Substitutions in a minibinder against a YchJ-like protein

The site on this target, a YchJ-like middle NTF2-like domain-containing protein from Desulfovibrio, posed a problem of mixed chemistry. Aromatic and aliphatic side chains lay close to acidic loops and several arginines, so a binder had to cover nonpolar surface while accommodating charges of both signs. All structures and binding effects described here were inferred by computation, and none was observed experimentally.

Target sequence: MTMPDTERIESTPELENTAACPCGSGKSYEECCAPYHEEKCWPQDTLTMLRTRYCAYAVGAWDYLEKTAWQSEDEEPVTAEMLKERSEGIDWLGLSILQSGRDEEEGCDYVDYMAAYVVDGVAREIGEHAYFKTVEDKLYYTGGVPLVREPVRREAPKVGRNDPCPCGSGKKYKKCCGKNA

Starting 70-residue binder: RRRRKRFSFFFFLLLHAIESNPSSYPEFSSFLEDFLAFYYDARDDDDDDDDRASQYFSQLMRYARERLKQ

Co-folded model of the target and the binder:
Amino acid sequence: MTMPDTERIESTPELENTAACPCGSGKSYEECCAPYHEEKCWPQDTLTMLRTRYCAYAVGAWDYLEKTAWQSEDEEPVTAEMLKERSEGIDWLGLSILQSGRDEEEGCDYVDYMAAYVVDGVAREIGEHAYFKTVEDKLYYTGGVPLVREPVRREAPKVGRNDPCPCGSGKKYKKCCGKNA
Amino acid sequence: RRRRKRFSFFFFLLLHAIESNPSSYPEFSSFLEDFLAFYYDARDDDDDDDDRASQYFSQLMRYARERLKQ
Repeated sequence: MTMPDTERIESTPELENTAACPCGSGKSYEECCAPYHEEKCWPQDTLTMLRTRYCAYAVGAWDYLEKTAWQSEDEEPVTAEMLKERSEGIDWLGLSILQSGRDEEEGCDYVDYMAAYVVDGVAREIGEHAYFKTVEDKLYYTGGVPLVREPVRREAPKVGRNDPCPCGSGKKYKKCCGKNA
Repeated sequence: RRRRKRFSFFFFLLLHAIESNPSSYPEFSSFLEDFLAFYYDARDDDDDDDDRASQYFSQLMRYARERLKQ
């Protein structure tokens, strides 16, 4: 009488055969972001541009990040090599899109998002108010400003740069006592 | 003219790395503290703030390029 072997499911690990796209769409990478990274298509809306760029950081599609960013002639470009070097050791955990819309004063579209990652075993979160514009019928990422997620401010009087100056001048701190700080 | 200078996400990631491990970036310890205090609190489009942001941006670009030469 033979002992029954424990049946192992030898389907290849799901992650290897159907690797889920890091962008969080629920599709496989090959069906979702890979066509964009392989230059077969170009994002037609800001959410697709954002998701494909986030995914590019996660899988190392550095050329895609370089080509989809608008590079001003007056500024030195951020290259694929710089992006690769900066991204060493980062494991991306997820993307959370908070909102999107149009900034009428800037004349361009924006997306607010947070991205979570791990570096040296420590989980971190970073956020951006990202801008996009169309140049010659192609959409580009044009940079952004940080989204800040801070704990509750300390109750001790830490003067913000835009707060009224504590000296009583009626000016903003950054234009008064904070000018030299 | 009325907005803060935009930066590539590359720079936010670099700044975040420096902030997380300042001892590995000693040449930026004073720079980072000043930049973060100024940049995250400044929502006004002020010409002085824009000039300082541009100076910080140039320093970060120089640092990033020099690392690639090594």

Each mutant was made from the best design so far, the incumbent, and compared with it. Substituted residues always belonged to the binder.

(1) The first mutant had methionine in place of Arg3 and alanine in place of Phe9. Arg3 had formed a salt bridge with target Glu106, while Phe9, in the first helix, had rested against target Tyr57, Trp92, Tyr113 and Ile126. The pair was predicted to disfavor binding and was dropped. No reliable placement of the binder emerged. Removing a ring from this hydrophobic cluster was a plausible cause, although a charge was lost too.

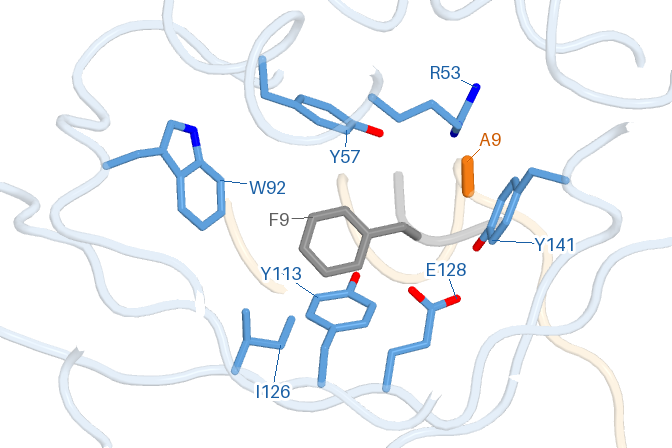
Alanine in place of Phe9 near target Tyr57, Trp92, Tyr113 and Ile126, with the old side chain gray, the new one orange and target residues blue. The close-ups each come from a single predicted structure, whose polar contacts are dashed; some don't hold up in repeat predictions, and the text doesn't count them.

(2) Leucine in place of Arg6 accompanied tyrosine in place of Ser20. Arg6, in the N-terminal loop, had contacted target Glu106, Tyr131 and Thr142, and Ser20 had hydrogen-bonded to target Arg124. With both in the sequence, predicted affinity was lower, and the starting design remained the incumbent. The binding geometry became uncertain, leaving it unclear whether lost polar contacts or poorly fitting replacements were responsible.

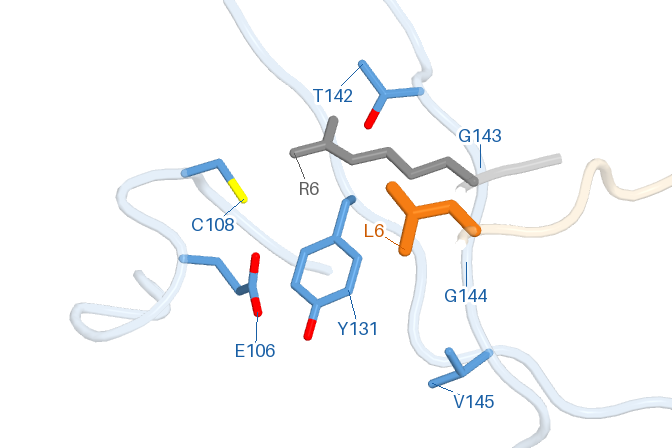
Leucine in place of Arg6, with target Glu106, Tyr131 and Thr142.

(3) This mutant carried asparagine in place of both Ser8 and Ser58. Ser8 had only grazed target Val78, Tyr141 and Gly143, and Ser58, in the third helix, had no regular partner. The target was expected to be held more tightly, and the mutant became the incumbent. Asn8 lay against target Val78, and Asn58 hydrogen-bonded to the backbone of target Glu76. The longer side chains probably bridged gaps that serine could not, though their contributions were not separated.

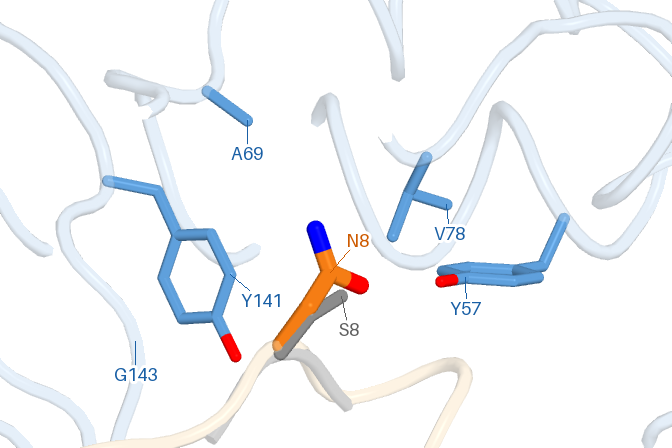
Asparagine in place of Ser8, with target Val78, Tyr141 and Gly143.

(4) Histidine in place of Phe57 altered a third-helix ring that had leaned on target Glu75. Predicted binding stayed about where it was, and phenylalanine was retained. His57 kept that contact and hydrogen-bonded to the backbone of target Glu76, while binder Tyr25 gained a hydrogen bond to target Arg86. The new bonds may only have repaid the cost of stripping water from the polar groups.

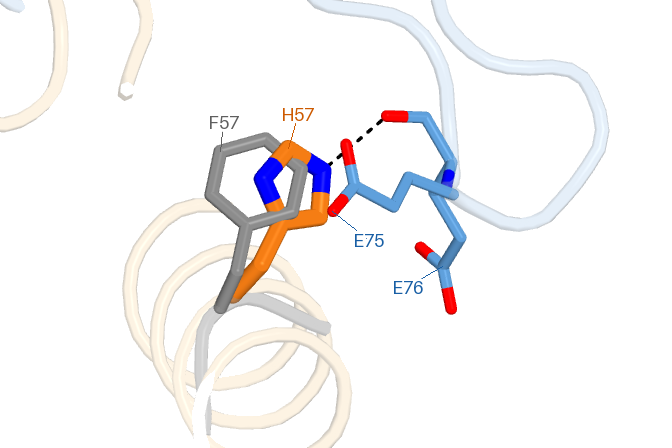
Histidine in place of Phe57, with target Glu75 and Glu76.

(5) Proline in place of Arg6 was combined with aspartate in place of Arg67. Arg6 had paired with target Glu106 and lain against target Tyr131, Gly143 and Gly144, whereas Arg67 had no persistent contact in the incumbent. The substitutions left a stronger predicted binder, which became the incumbent. Pro6 kept the packing without the salt bridge, and Asp67 formed a salt bridge with target Arg86. Binder Leu13 also reached target Ile90, and binder Leu68 reached target Arg86. Proline may have stiffened the loop, and the charge reversal probably suited the nearby arginine, but neither was tested alone.

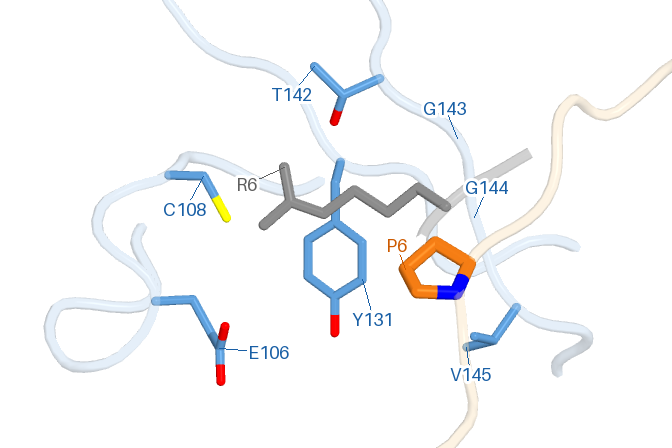
Proline in place of Arg6, with target Glu106, Tyr131, Gly143 and Gly144.

(6) Asparagine in place of Phe9 came with methionine in place of Leu13. Both old residues had contacted target Tyr57 and Trp92, with Phe9 also touching target Ile126 and Glu128, and Leu13 target Ile90. Computed affinity stood far below that of the incumbent, which was kept. No dependable complex was obtained. A small polar amide probably could not replace the ring, although methionine might have contributed.

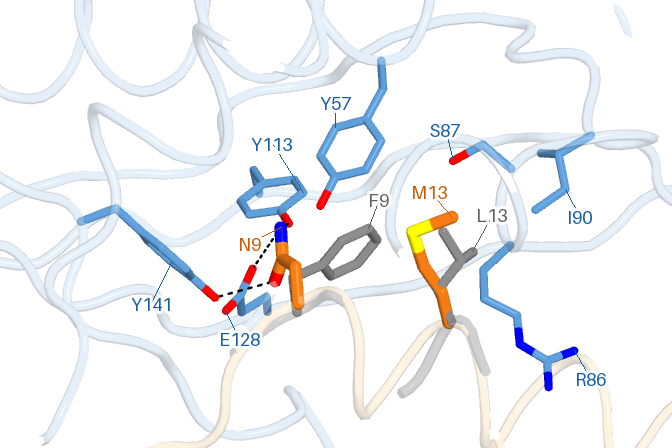
Asparagine in place of Phe9 and methionine in place of Leu13, with target Tyr57, Ile90 and Tyr113.

(7) Tyrosine in place of Ser54 was paired with lysine in place of Asn58. Ser54 had brushed target Glu75, and Asn58 had hydrogen-bonded to the backbone of target Asp74 and Glu76. The pair was predicted to disfavor binding strongly and was discarded. The binder could not be placed with confidence. Although lysine matched the loop's negative charge, it may have been unable to reproduce the amide's backbone bonds, or tyrosine may have crowded the loop.

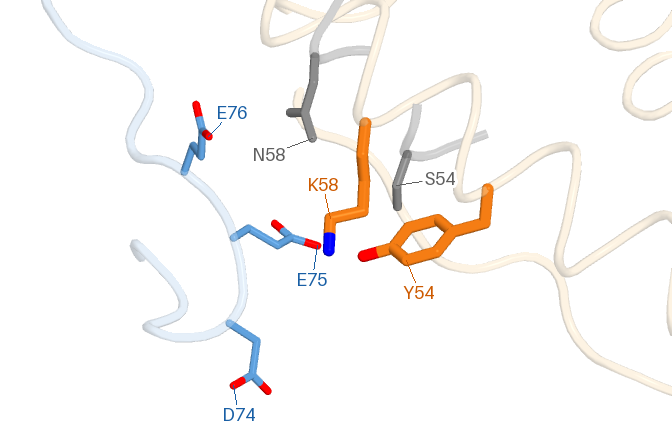
Tyrosine in place of Ser54 and lysine in place of Asn58, with target Asp74, Glu75 and Glu76.

(8) The next mutant had serine in place of Glu33, a second-helix residue with no regular target contact, and tyrosine in place of Leu68, which had rested on target Glu85 and Arg86. Once these were present, modelled affinity was lower, and neither was kept. Neither new residue engaged the target steadily. Binder Tyr63 gained a backbone hydrogen bond to target Arg86, but Asn58 lost target Glu76 and Pro6 lost target Gly143. The larger ring may have fitted poorly where leucine had sat, disturbing the third helix.

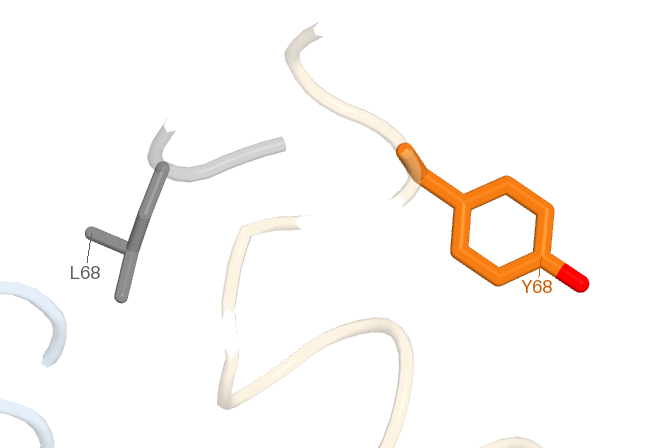
Tyrosine in place of Leu68, with no target residue near enough to be drawn.

(9) Isoleucine in place of Arg3 was tested with glutamate in place of Arg62. Arg3 had formed a salt bridge with target Glu106, and Arg62 had only skimmed target Glu76. The target was expected to be held about equally tightly, so the incumbent stood. Ile3 lay against target Glu106, Glu62 had no partner, and the binder shifted. Its Pro6, Phe11 and Phe12 gained contacts while Asn58 and Leu68 lost some, perhaps in an even trade. The salt bridge at position 3 thus appeared dispensable here.

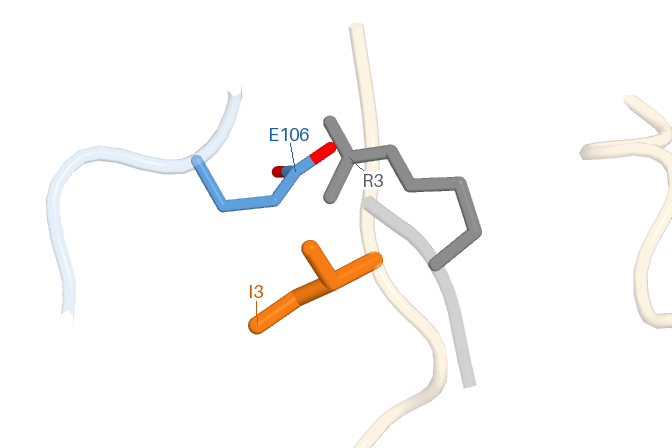
Isoleucine in place of Arg3, with target Glu106.

(10) Alanine in place of Phe9 was combined with phenylalanine in place of Leu36. Phe9 had contacted target Tyr57, Trp92, Ile126 and Glu128, while Leu36, in the second helix, had no lasting target contact. Predicted binding got much worse, and the mutant was dropped. Every mutant lacking Phe9 had now failed to give a reliable complex. This suggested that the ring was an anchor, although each had carried a second substitution.

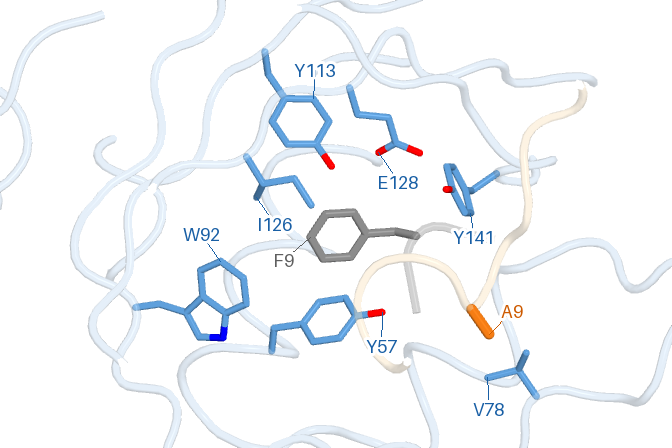
Alanine in place of Phe9, with target Tyr57, Trp92, Ile126 and Glu128.

(11) Glutamate in place of His16 changed a first-helix residue that had hydrogen-bonded to target Tyr117 and the backbone of target Val152, and had touched target Ile126 and Pro151. This single substitution left a much stronger predicted binder, which became the incumbent. Glu16 retained only the contact with target Ile126. Binder Arg62 settled against target Glu76, and binder Leu68 exchanged target Arg86 for Glu81. These contacts did not explain so large a gain. Attraction to nearby target Arg124 and Arg149 was possible, but Glu16 formed no salt bridge.

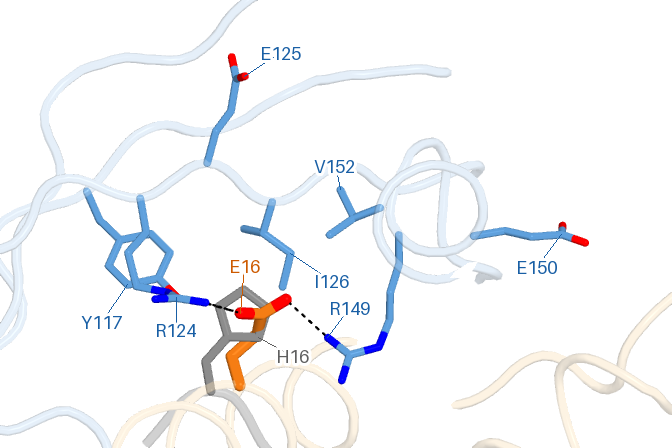
Glutamate in place of His16, with target Tyr117, Arg124, Ile126, Arg149 and Val152.

(12) Aspartate in place of Ser20 altered the hydrogen-bonding partner of target Arg124. Computed affinity stood about level with that of the incumbent, and serine stayed. Asp20 formed a salt bridge with the same arginine. Either small polar side chain apparently sufficed, perhaps because water weakened the added charge attraction.

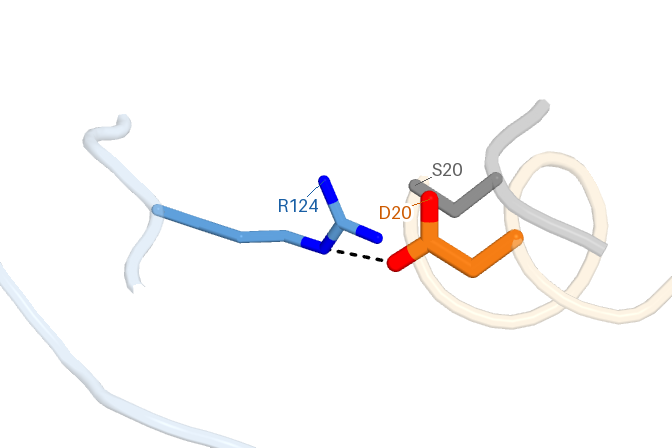
Aspartate in place of Ser20, with target Arg124.

(13) Alanine in place of Asp51 removed a third-helix charge that had no regular target partner. Its predicted influence on binding was essentially neutral, and it was not adopted. Ala51 also stayed clear of the target, consistent with a position outside the interface.

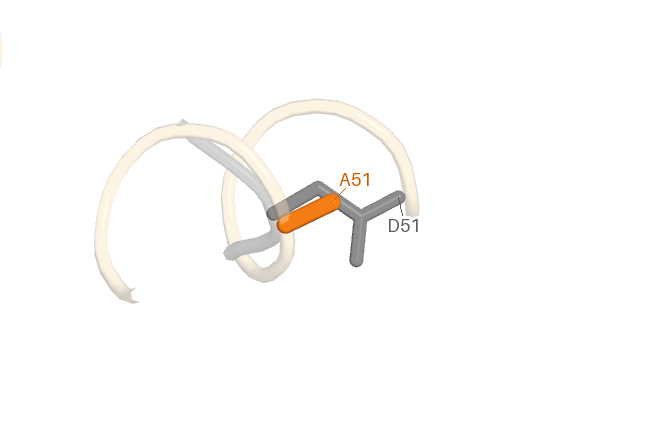
Alanine in place of Asp51, with no target residue within drawing range.

(14) Arginine in place of Ser24 accompanied histidine in place of Phe57. Ser24, in a loop, had no steady contact, whereas Phe57 now lay against target Glu75 and Val78. With both in the sequence, predicted affinity was far lower, and the incumbent was retained. Arg24 found no partner, and His57 hydrogen-bonded to the backbone of target Glu76 but lost target Val78. Binder Phe11 and Phe12 gained contacts, but Lys5 lost its salt bridge to target Glu75, and Asn58 and Arg62 no longer packed against target Glu76. Since histidine had been neutral in mutant 4, the loss could have reflected Arg24, the changed background or both.

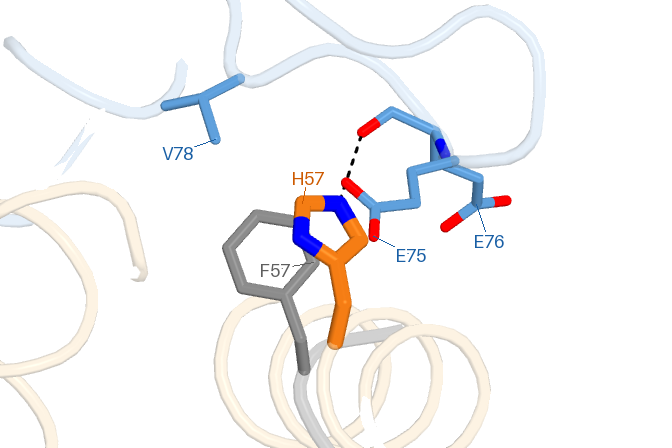
Histidine in place of Phe57, with target Glu75, Glu76 and Val78.

(15) Threonine in place of Phe7 came with glutamate in place of Asp34. Phe7 had formed a main-chain hydrogen bond with target Gly144, and Asp34 had no persistent target contact. The target was expected to be held much more weakly, and both substitutions were discarded. The binder's position became uncertain. Threonine could in principle make the same backbone bond, so the contacts offered no direct explanation, though the ring may have helped shape the loop.

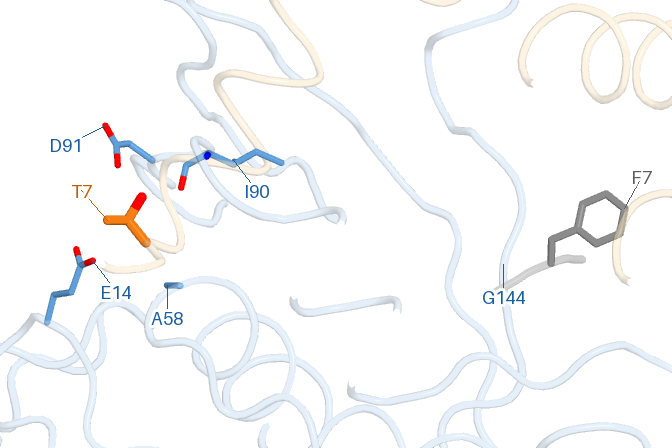
Threonine in place of Phe7, with target Ile90, Asp91 and Gly144.

(16) Tryptophan in place of Phe12 was paired with lysine in place of Ser23. Phe12 had rested on target Pro146, and Ser23 had no regular partner. Modelled binding stayed roughly where it was, and the incumbent stood. Lys23 remained unengaged, while Trp12 contacted target Val145 and Pro146 and hydrogen-bonded to the backbone of target Gly144. These gains were possibly offset as binder Tyr39 lost target Pro146 and binder Phe57 lost target Val78.

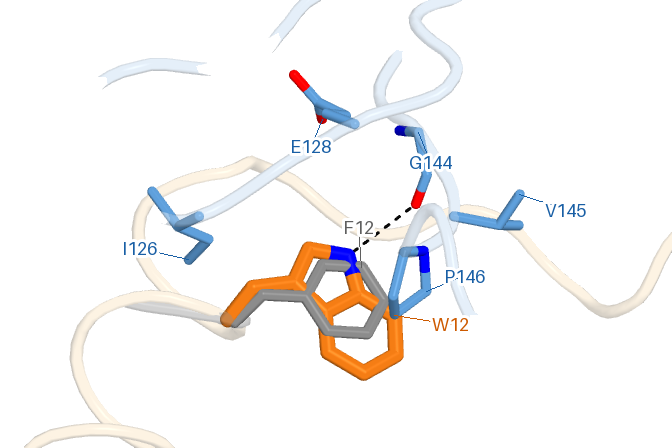
Tryptophan in place of Phe12, with target Gly144, Val145 and Pro146.

(17) Glutamate was introduced in place of both Arg3 and Asp49. Arg3 had formed a salt bridge with target Glu106, and Asp49 had no steady partner in the incumbent. The pair left a much weaker predicted binder and was not kept. Neither glutamate engaged the target, although binder Arg2 took over the salt bridge and binder Met61 reached target Val78. Because isoleucine had been tolerated at position 3, repulsion from target Glu106 was a likelier cause than loss of arginine, though Glu49 could not be excluded.

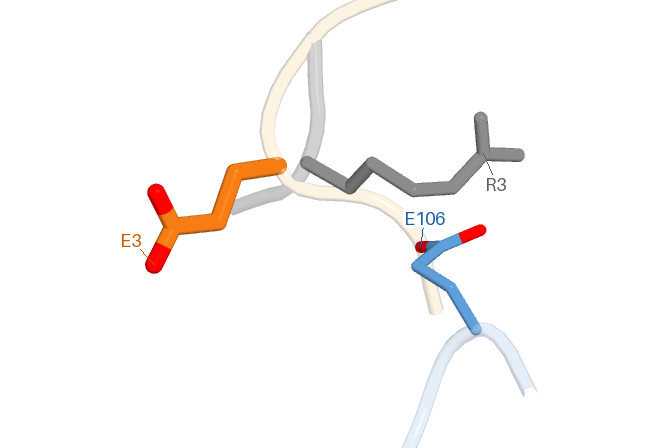
Glutamate in place of Arg3, with target Glu106.

The best design overall was mutant 11, which carried Pro6, Asn8, Glu16, Asn58 and Asp67. It had a confidently modelled interface and was predicted to bind far better than the starting design.

Final sequence: RRRRKPFNFFFFLLLEAIESNPSSYPEFSSFLEDFLAFYYDARDDDDDDDDRASQYFNQLMRYAREDLKQ

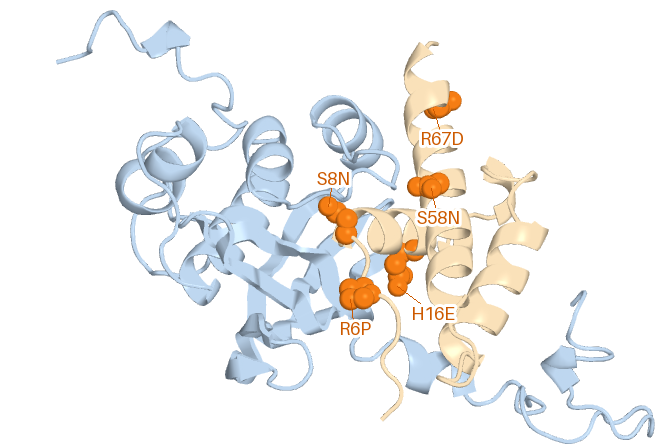
The final complex, with the target pale blue, the binder pale orange and side chains differing from the start shown as orange spheres.

The predictions favored a hydrophobic first helix. Binder Phe9 placed an aromatic ring against target Tyr57, Trp92 and Ile126, flanked by Phe10 on target Val78, Met82 and Leu83, and Leu13 on target Ile90 and Trp92. Glutamate in place of His16 gave the only gain traceable to one substitution. Position 20 accepted serine or aspartate opposite target Arg124, and position 12 either phenylalanine or tryptophan against target Pro146.

Around this core, the favored design had Pro6, Phe7 and Asn8 in the N-terminal loop, an amide at position 58 for the backbone of target Glu76, an acid at position 67 for target Arg86, and leucine at position 68. Evidence for these came from paired substitutions, as did the cautions. The predictions argued against small or polar residues at position 9, threonine at 7, an acid at 3, lysine at 58 together with tyrosine at 54, and tyrosine at 20 or 68. An added hydrogen bond or salt bridge did not by itself ensure tighter predicted binding.